# Side-chain changes in a nanobody against a bacterial HicB family protein

A helical glutamate stands out in the site studied here, on a bacterial HicB family protein: in the starting model, the nanobody both hydrogen bonds to it and packs against it. The site spans this helical surface and the neighboring strands. Structures and outcomes alike are computed, so every statement about binding is a prediction that has not been measured.

Target sequence: MDIQKLKVTIELWQKEKWIVARIPELDIVARGETIEKAKENLMEVVKIQFAEMREMGTFEDYLAECGFVVRDDVVEQYSDIIGFEKQVLQVA

Starting nanobody: QVQLQESGGGLVQAGGSLRLSCAASGSIFSIISMGWYRQAPGKLRELVAAIYSNGRTGYADSVKGRFTISRDNAKNTVYLQMNSLKAEDTAVYYCNALIKDDGFNNPYWGQGTQVTVSS

In silico complex, binder last:
């Protein structure tokens, strides 16, 4: 049975003219001139990598390294992002 | 900017062989993988074979034992040797490269080459 769904976070950042889209759980990063294009590019990379990892037999190991629990092709997340903070650090 | 150019498609009798080539050119930094995908009329595009930068390969079940992917790093070229071709192998074959450039993951696609297997 193949894994059908995976829950991930998409971070969106504005960097000059670019929108950067990142999936932190998978450490995959893409960019585009609009939010929609950045997310499209990101999802294309994901689709390619997952298809290739499946055919290479490395997909389940990769998901485990990313913090997912894979049992009988059912994917659960045993580590998840619970918050975001901005802090000012003293560096001098 | 990376460009991919496929070649080697054509018409072939069932049981025959073809060899596809895909030459990558342009500003090529770190290649993660190169691969072949195909799309038949009325069907979704599907992975056929891929080769990672470390040489590891993967194949769709429908082509295992018949198709072989290989790469010539000196020419930035990937090949697909297709043997024992069947009518169901008829499709447009697309070359793909996944390249990491300036910290970003970038997919590139060729324009496709037609493979037609007559029975």
């Amino acid at each position: 049975m193949d894994i059908q769904k995976l829950k991930v976070t998409i971070e969106l950042w504005q960097k000059e003219k670019w929108i950067v889209a990142r999936i932190p759980e998978l450490d995959i990063v893409a960019r585009g001139e609009t939010i929609e294009k950045a997310k499209e590019n990101l999802m294309e990379v994901v689709k390619i990598q997952f298809a290739e990892m499946r055919e290479m037999g490395t997909f389940e190991d990769y998901l485990a390294e990313c913090g997912f629990v894979v049992r009988d092709d059912v994917v659960e997340q045993y580590s998840d992002i619970i918050g975001f903070e901005k802090q000012v650090l003293q560096v001098a | 900017q990376v460009q991919l150019q496929e070649s080697g498609g054509g018409l072939v009798q069932a049981g025959g062989s073809l060899r596809l080539s895909c030459a990558a050119s342009g500003s090529i930094f770190s290649i993660i993988s190169m691969g072949w995908y195909r799309q038949a009329p009325g069907k979704l595009r599907e992975l056929v074979a891929a080769i990672y930068s470390n040489g590891r390969t993967g194949y769709a079940d429908s082509v295992k034992g018949r198709f072989t992917i290989s790469r010539d790093n000196a020419k930035n070229t990937v090949y697909l040797q297709m043997n024992s071709l069947k009518a169901e192998d008829t499709a447009v074959y697309y070359c793909n490269a996944l390249i990491k450039d300036d910290g970003f993951n970038n997919p590139y696609w060729g324009q496709g080459t037609q493979v037609t297997v007559s029975s």

Residues are numbered sequentially along each chain, without an antibody numbering scheme. The glutamate is target E52, which hydrogen bonds to binder S33 in CDR1 and Y37 in the framework. The binder's CDR2 lies near target M56, while its CDR3 reaches from helical V45 and I48 to the strand around V29. Each trial makes one change to the template, the best design up to that point.

## Trial 1: Y52F

Y52F, in CDR2, leaves predicted affinity about the same. The tyrosine packs against target M56, and phenylalanine extends this to target E52 and M53, while binder L98 loses contact with target Q49. The broader packing brings no net gain, and the template keeps Y52.

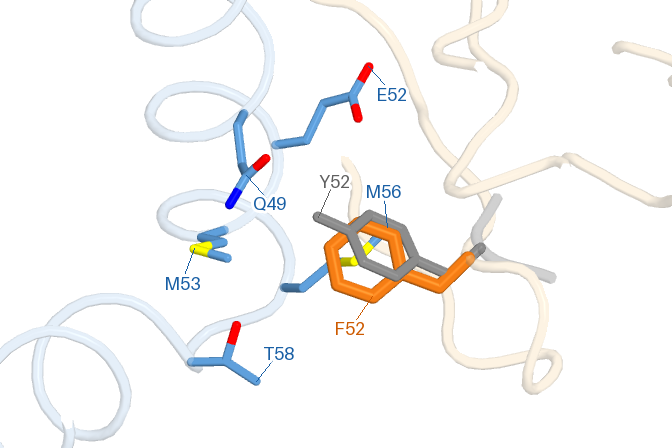
Y52F near target E52, M53 and M56, with the old side chain in gray, the new one in orange and target residues in blue. Throughout, dashed lines are the polar contacts of just the one model drawn; the description keeps to bonds found in a majority of the models.

## Trial 2: Y52I

Y52I is predicted to boost binding and enters the template. Isoleucine packs against target M56 as tyrosine does, and the backbone of binder A60 gives up a hydrogen bond to target E55. These contacts do not account for the gain, though a compact aliphatic group may fit the methionine better than either aromatic ring.

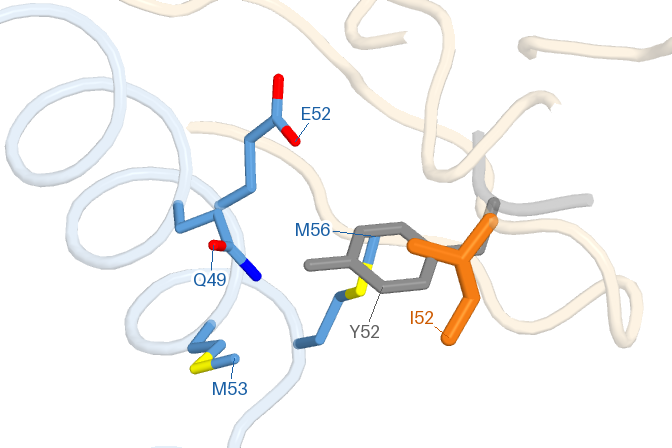
Y52I with target Q49, E52, M53 and M56.

## Trial 3: A50R

A50R, in CDR2, is computed to be strongly unfavorable. Alanine rests against target E52, whereas the arginine variant cannot be placed reliably on the target. Although arginine can pair with glutamate, there is probably no room for it here. A50 stays.

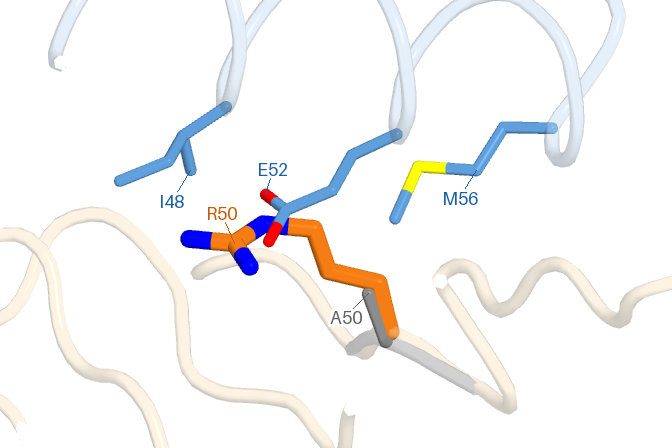
A50R laid onto the earlier design's pose, beside target I48, E52 and M56.

## Trial 4: T57Y

T57Y underperforms in silico and is dropped. Both side chains at this CDR2 position only graze target M56, but in the variant binder R56 no longer packs against target T58. The large ring may disturb the loop without adding a useful contact.

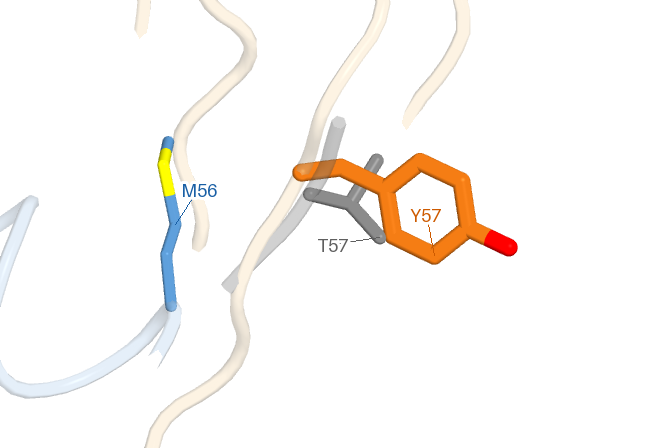
T57Y beside target M56.

## Trial 5: N96V

With N96V in CDR3, predicted affinity decreases. Valine packs on target I48 as asparagine does, but the hydrogen bond from binder Y37 to target E52 disappears. That loss may outweigh any benefit of a nonpolar partner for I48, and the template retains N96.

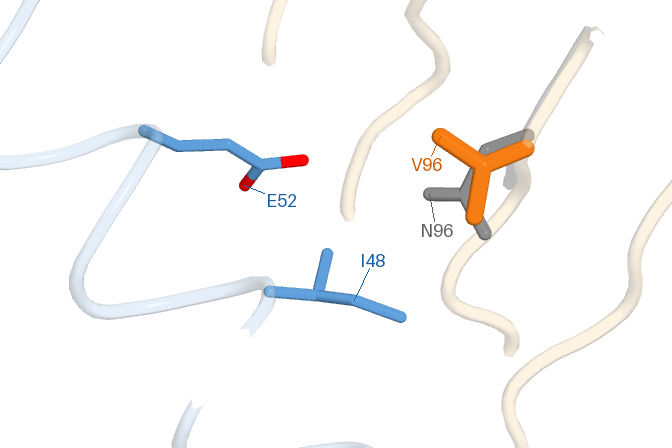
N96V with target I48 and E52.

## Trial 6: I51F

I51F makes the nanobody less likely to bind, by the model, and is not kept. Either residue at this CDR2 position has only marginal contact with target M56. The interface offers no explanation, so the ring may fit poorly within the nanobody itself.

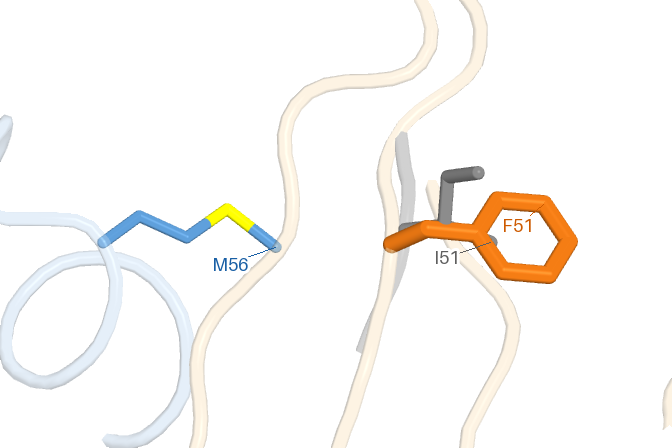
I51F and target M56.

## Trial 7: A50G

A50G is predicted to diminish binding sharply, so alanine remains. Removing the methyl group ends the packing against target E52 and leaves only a faint contact with target M56. Binder Y37 also loses its hydrogen bond to the glutamate. Taken with A50R, this suggests a snug space that a methyl group fills well.

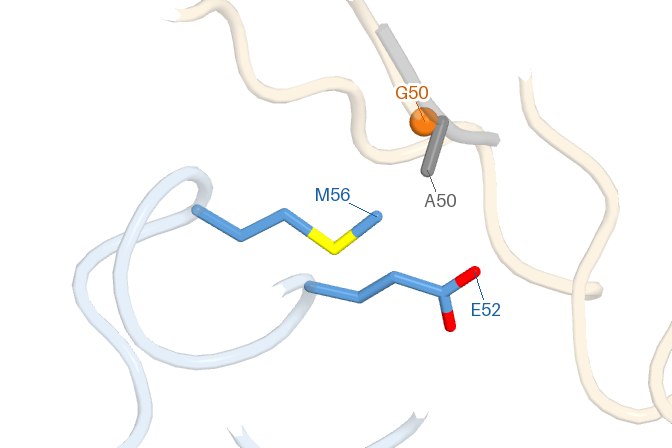
A50G with target E52 and M56.

## Trial 8: F104D

F104D, in CDR3, underperforms severely in silico and is discarded. Phenylalanine covers target V20, V29, A30 and R31 on the strands, while the aspartate variant has no dependable binding pose. A small charged group is probably a poor substitute on this largely nonpolar patch, even with an arginine nearby.

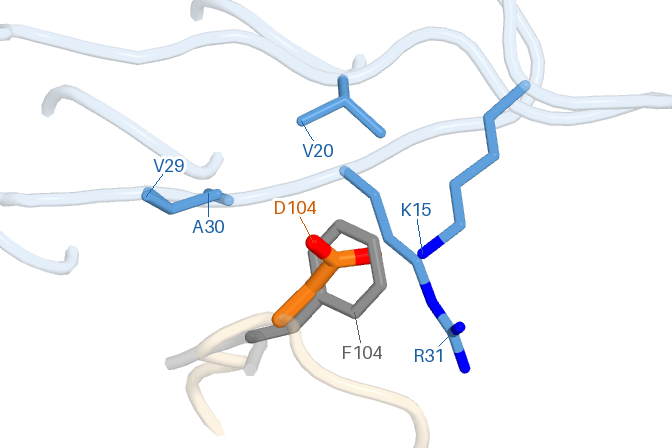
F104D with target K15, V20, V29, A30 and R31.

## Trial 9: Y59R

Y59R is computed to be roughly neutral. Tyrosine at this CDR2 position only brushes target E55, and arginine does the same, forming no salt bridge despite its opposite charge. The template is unchanged.

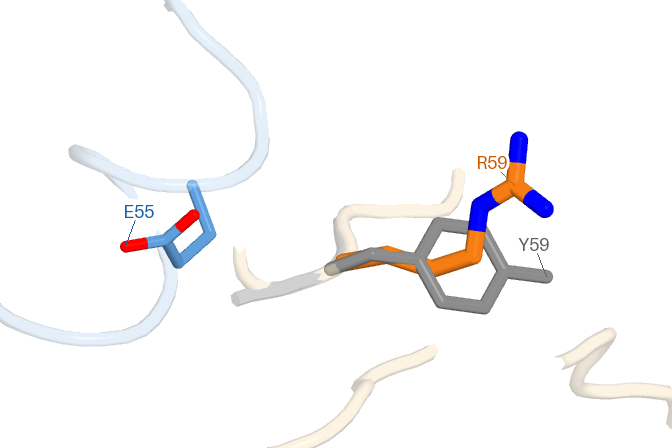
Y59R near target E55.

## Trial 10: K100R

Predicted affinity increases with K100R, in CDR3. Lysine scarcely reaches target D27, but arginine forms a salt bridge with it and a hydrogen bond to its backbone. Binder P107 also regains packing on target I48. The longer reach and multiple donors of the guanidinium group probably allow what lysine's charge alone does not. R100 joins I52 in the template.

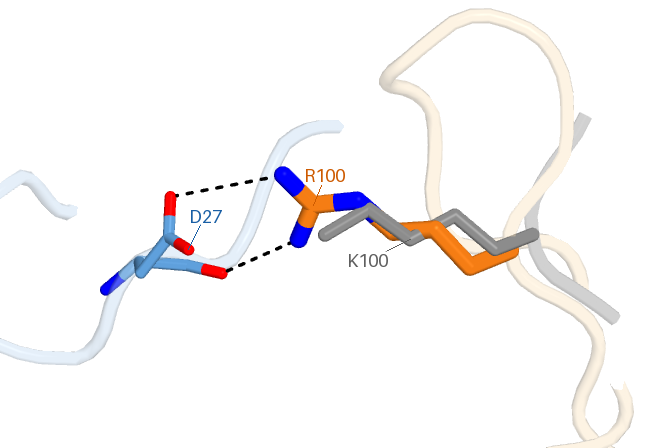
K100R beside target D27.

## Trial 11: N106T

N106T outperforms the template in silico and is carried forward. Neither asparagine nor threonine at this CDR3 position makes a lasting contact with the target, so the contacts leave the gain unexplained. One possibility is that the branched threonine steadies the loop between binder N105 and P107.

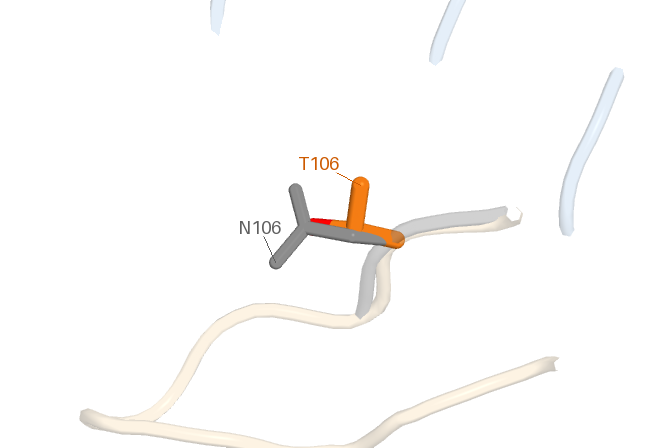
N106T, with no target residue close enough to be drawn.

## Trial 12: F104I

F104I is computed to be unfavorable. Isoleucine keeps the packing on target V20, A30 and R31 but misses V29. Binder N105 also loses contact with target I28, although binder L98 picks up target Q49. Alongside F104D, this suggests that the patch needs both nonpolar character and the breadth of a ring. F104 stays.

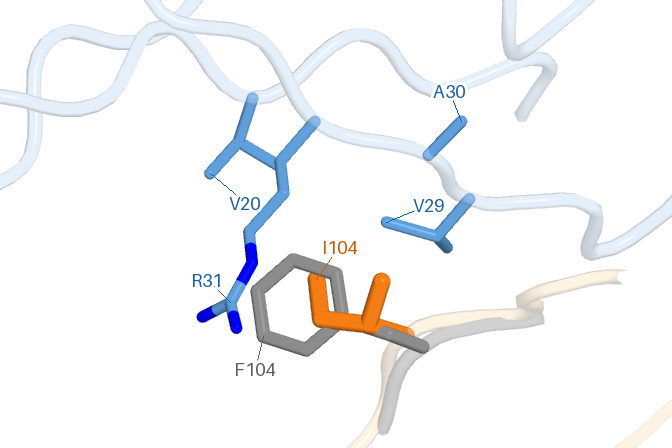
F104I with target V20, V29, A30 and R31.

## Trial 13: T57S

T57S makes little difference to predicted binding and is not adopted. Serine, like threonine, lies at the fringe of target E55 and M56, and binder L98 gains packing on target Q49. The position appears to accept small hydroxyl-bearing residues more readily than tyrosine.

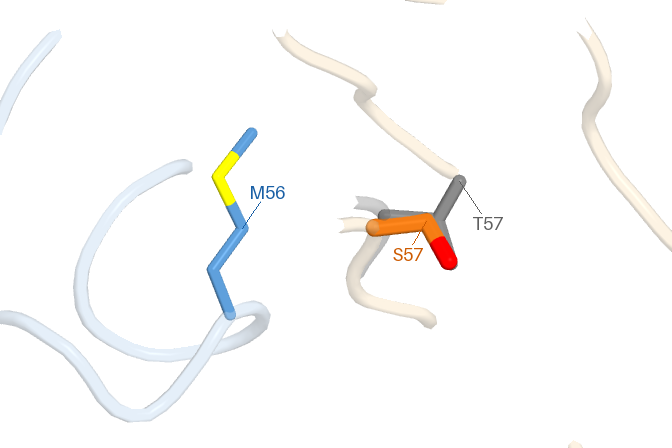
T57S beside target M56.

## Trial 14: L98D

With L98D in CDR3, the nanobody is far less likely to bind, by the model. The template's leucine only lightly touches target V45, I48 and Q49, but aspartate puts a negative charge close to target E52. Repulsion, together with the cost of placing a charge beside nonpolar residues, is the likely cause. L98 is retained.

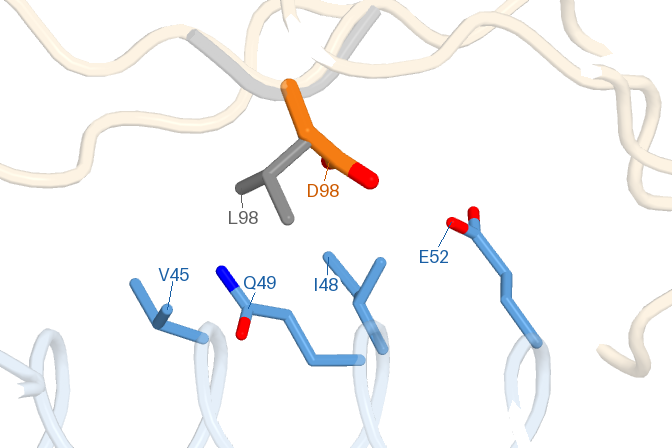
L98D with target V45, I48, Q49 and E52.

## Trial 15: R100T

Predicted affinity decreases steeply with R100T, and arginine stays. Threonine has no steady contact with the target, so both the salt bridge and the backbone hydrogen bond to target D27 vanish. Added packing of binder L98 on target Q49 does not compensate. A short, neutral side chain seems unable to span the gap that arginine bridges.

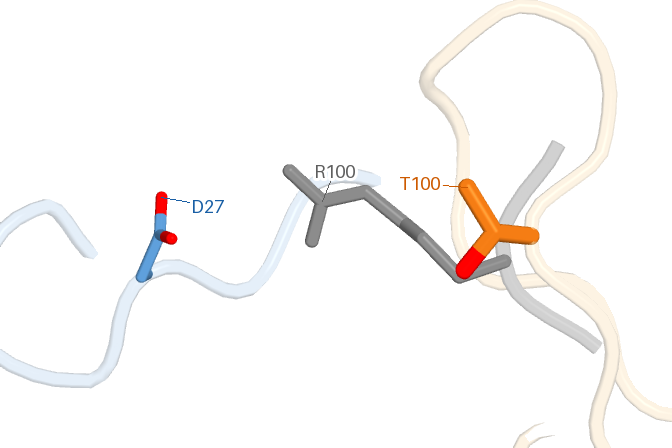
R100T and target D27.

## Trial 16: I51L

I51L performs about as well as the template in silico, which keeps I51. Leucine, like isoleucine, makes only glancing contact with target M56. An aliphatic residue of the same size thus appears tolerable where the larger phenylalanine is disfavored.

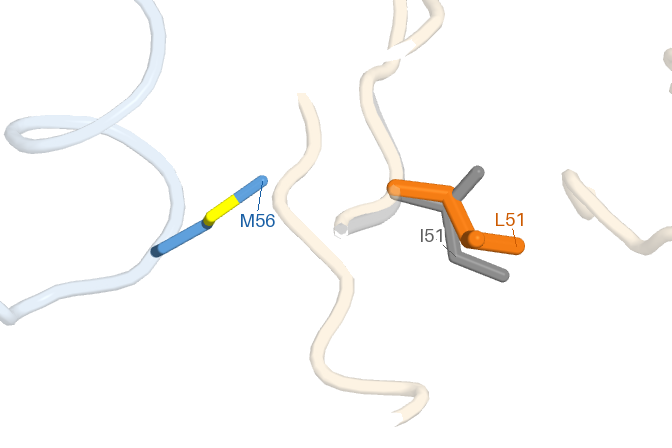
I51L and target M56.

## Trial 17: N105L

N105L, in CDR3, is predicted to diminish binding and is set aside. Leucine preserves the backbone-to-backbone hydrogen bond with target V29 and the packing on target V45. It lacks asparagine's side-chain hydrogen bond to the V29 backbone and its contact with target I28.

Elsewhere, binder N96 and L98 gain packing on target I48, and L98 on target Q49. However, binder Y37 loses its bond to target E52, and binder R100 loses both links to target D27. The asparagine amide may hold CDR3 in a position that supports these polar contacts.

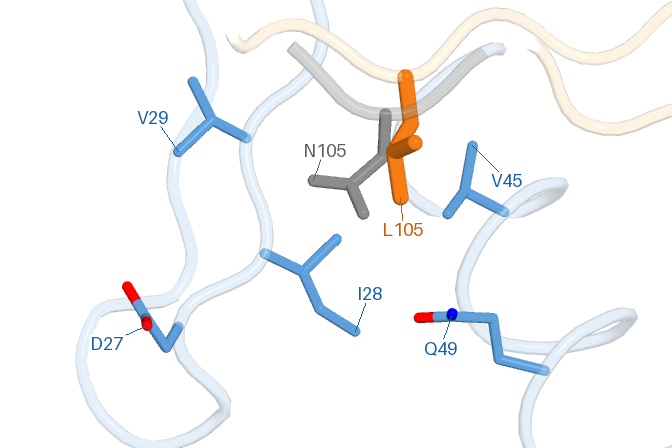
N105L with target D27, I28, V29, V45 and Q49.

## Trial 18: Y59K

Y59K has no appreciable effect on predicted affinity. Lysine stays at the margin of target E55, as tyrosine and arginine do, and forms no salt bridge. The template keeps Y59.

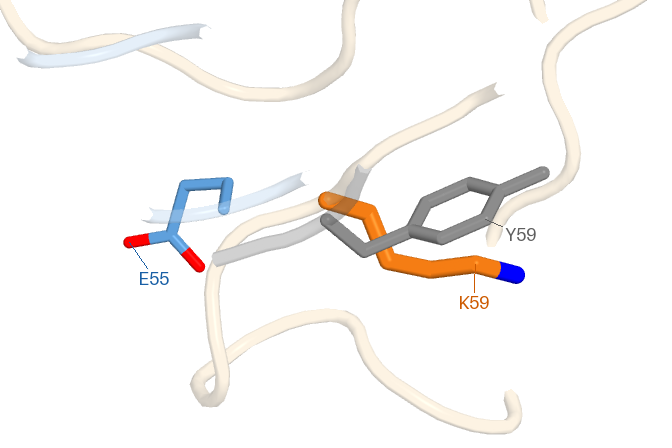
Y59K near target E55.

## Trial 19: Y59F

Y59F is computed to be about equivalent to the template and is not taken up. Removing the hydroxyl leaves the same slight contact with target E55. Since aromatic and basic residues fare alike, this side chain probably contributes little to the interface.

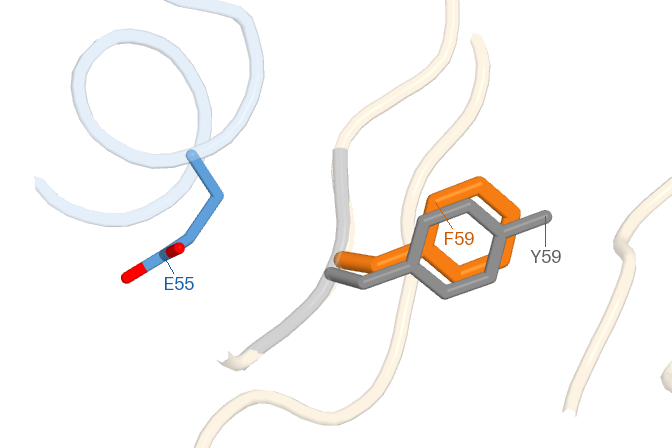
Y59F near target E55.

## The final design

The best design carries Y52I, K100R and N106T, and it outperforms the starting nanobody by a wide margin in silico, with a confidently predicted interface.

Final sequence: QVQLQESGGGLVQAGGSLRLSCAASGSIFSIISMGWYRQAPGKLRELVAAIISNGRTGYADSVKGRFTISRDNAKNTVYLQMNSLKAEDTAVYYCNALIRDDGFNTPYWGQGTQVTVSS

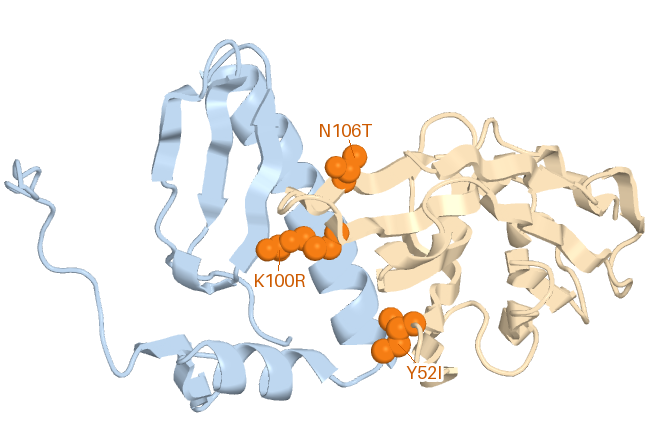
The whole final complex, with the target in pale blue, the binder in pale orange and the side chains that differ from the start as orange spheres.

## What the predictions favor for this target

On the target's strands, the predictions favor a CDR3 with arginine at position 100 to reach target D27, a broad nonpolar ring at 104 over the patch around target V20 and V29, and asparagine at 105 to hydrogen bond with the V29 backbone. Threonine is preferred to asparagine at binder position 106, for reasons the contacts do not reveal.

On the helical surface, they favor alanine at binder position 50 against target E52, isoleucine at 52 against target M56, and asparagine over valine at 96. The hydrogen bond from binder Y37 to target E52 appears worth preserving, since each variant reported to lose it underperforms. Binder S33, L47, R56, P107 and W109 also support the modelled interface, but their alternatives are untested.

The changes to avoid, by the model, are aspartate at binder position 98 or 104, either bulk or the loss of the side chain at 50, a short neutral residue at 100, and aromatic rings at 51 or 57. A positive charge at binder position 59 brings no predicted gain, which suggests that complementary charge helps only where the side chain reaches its partner.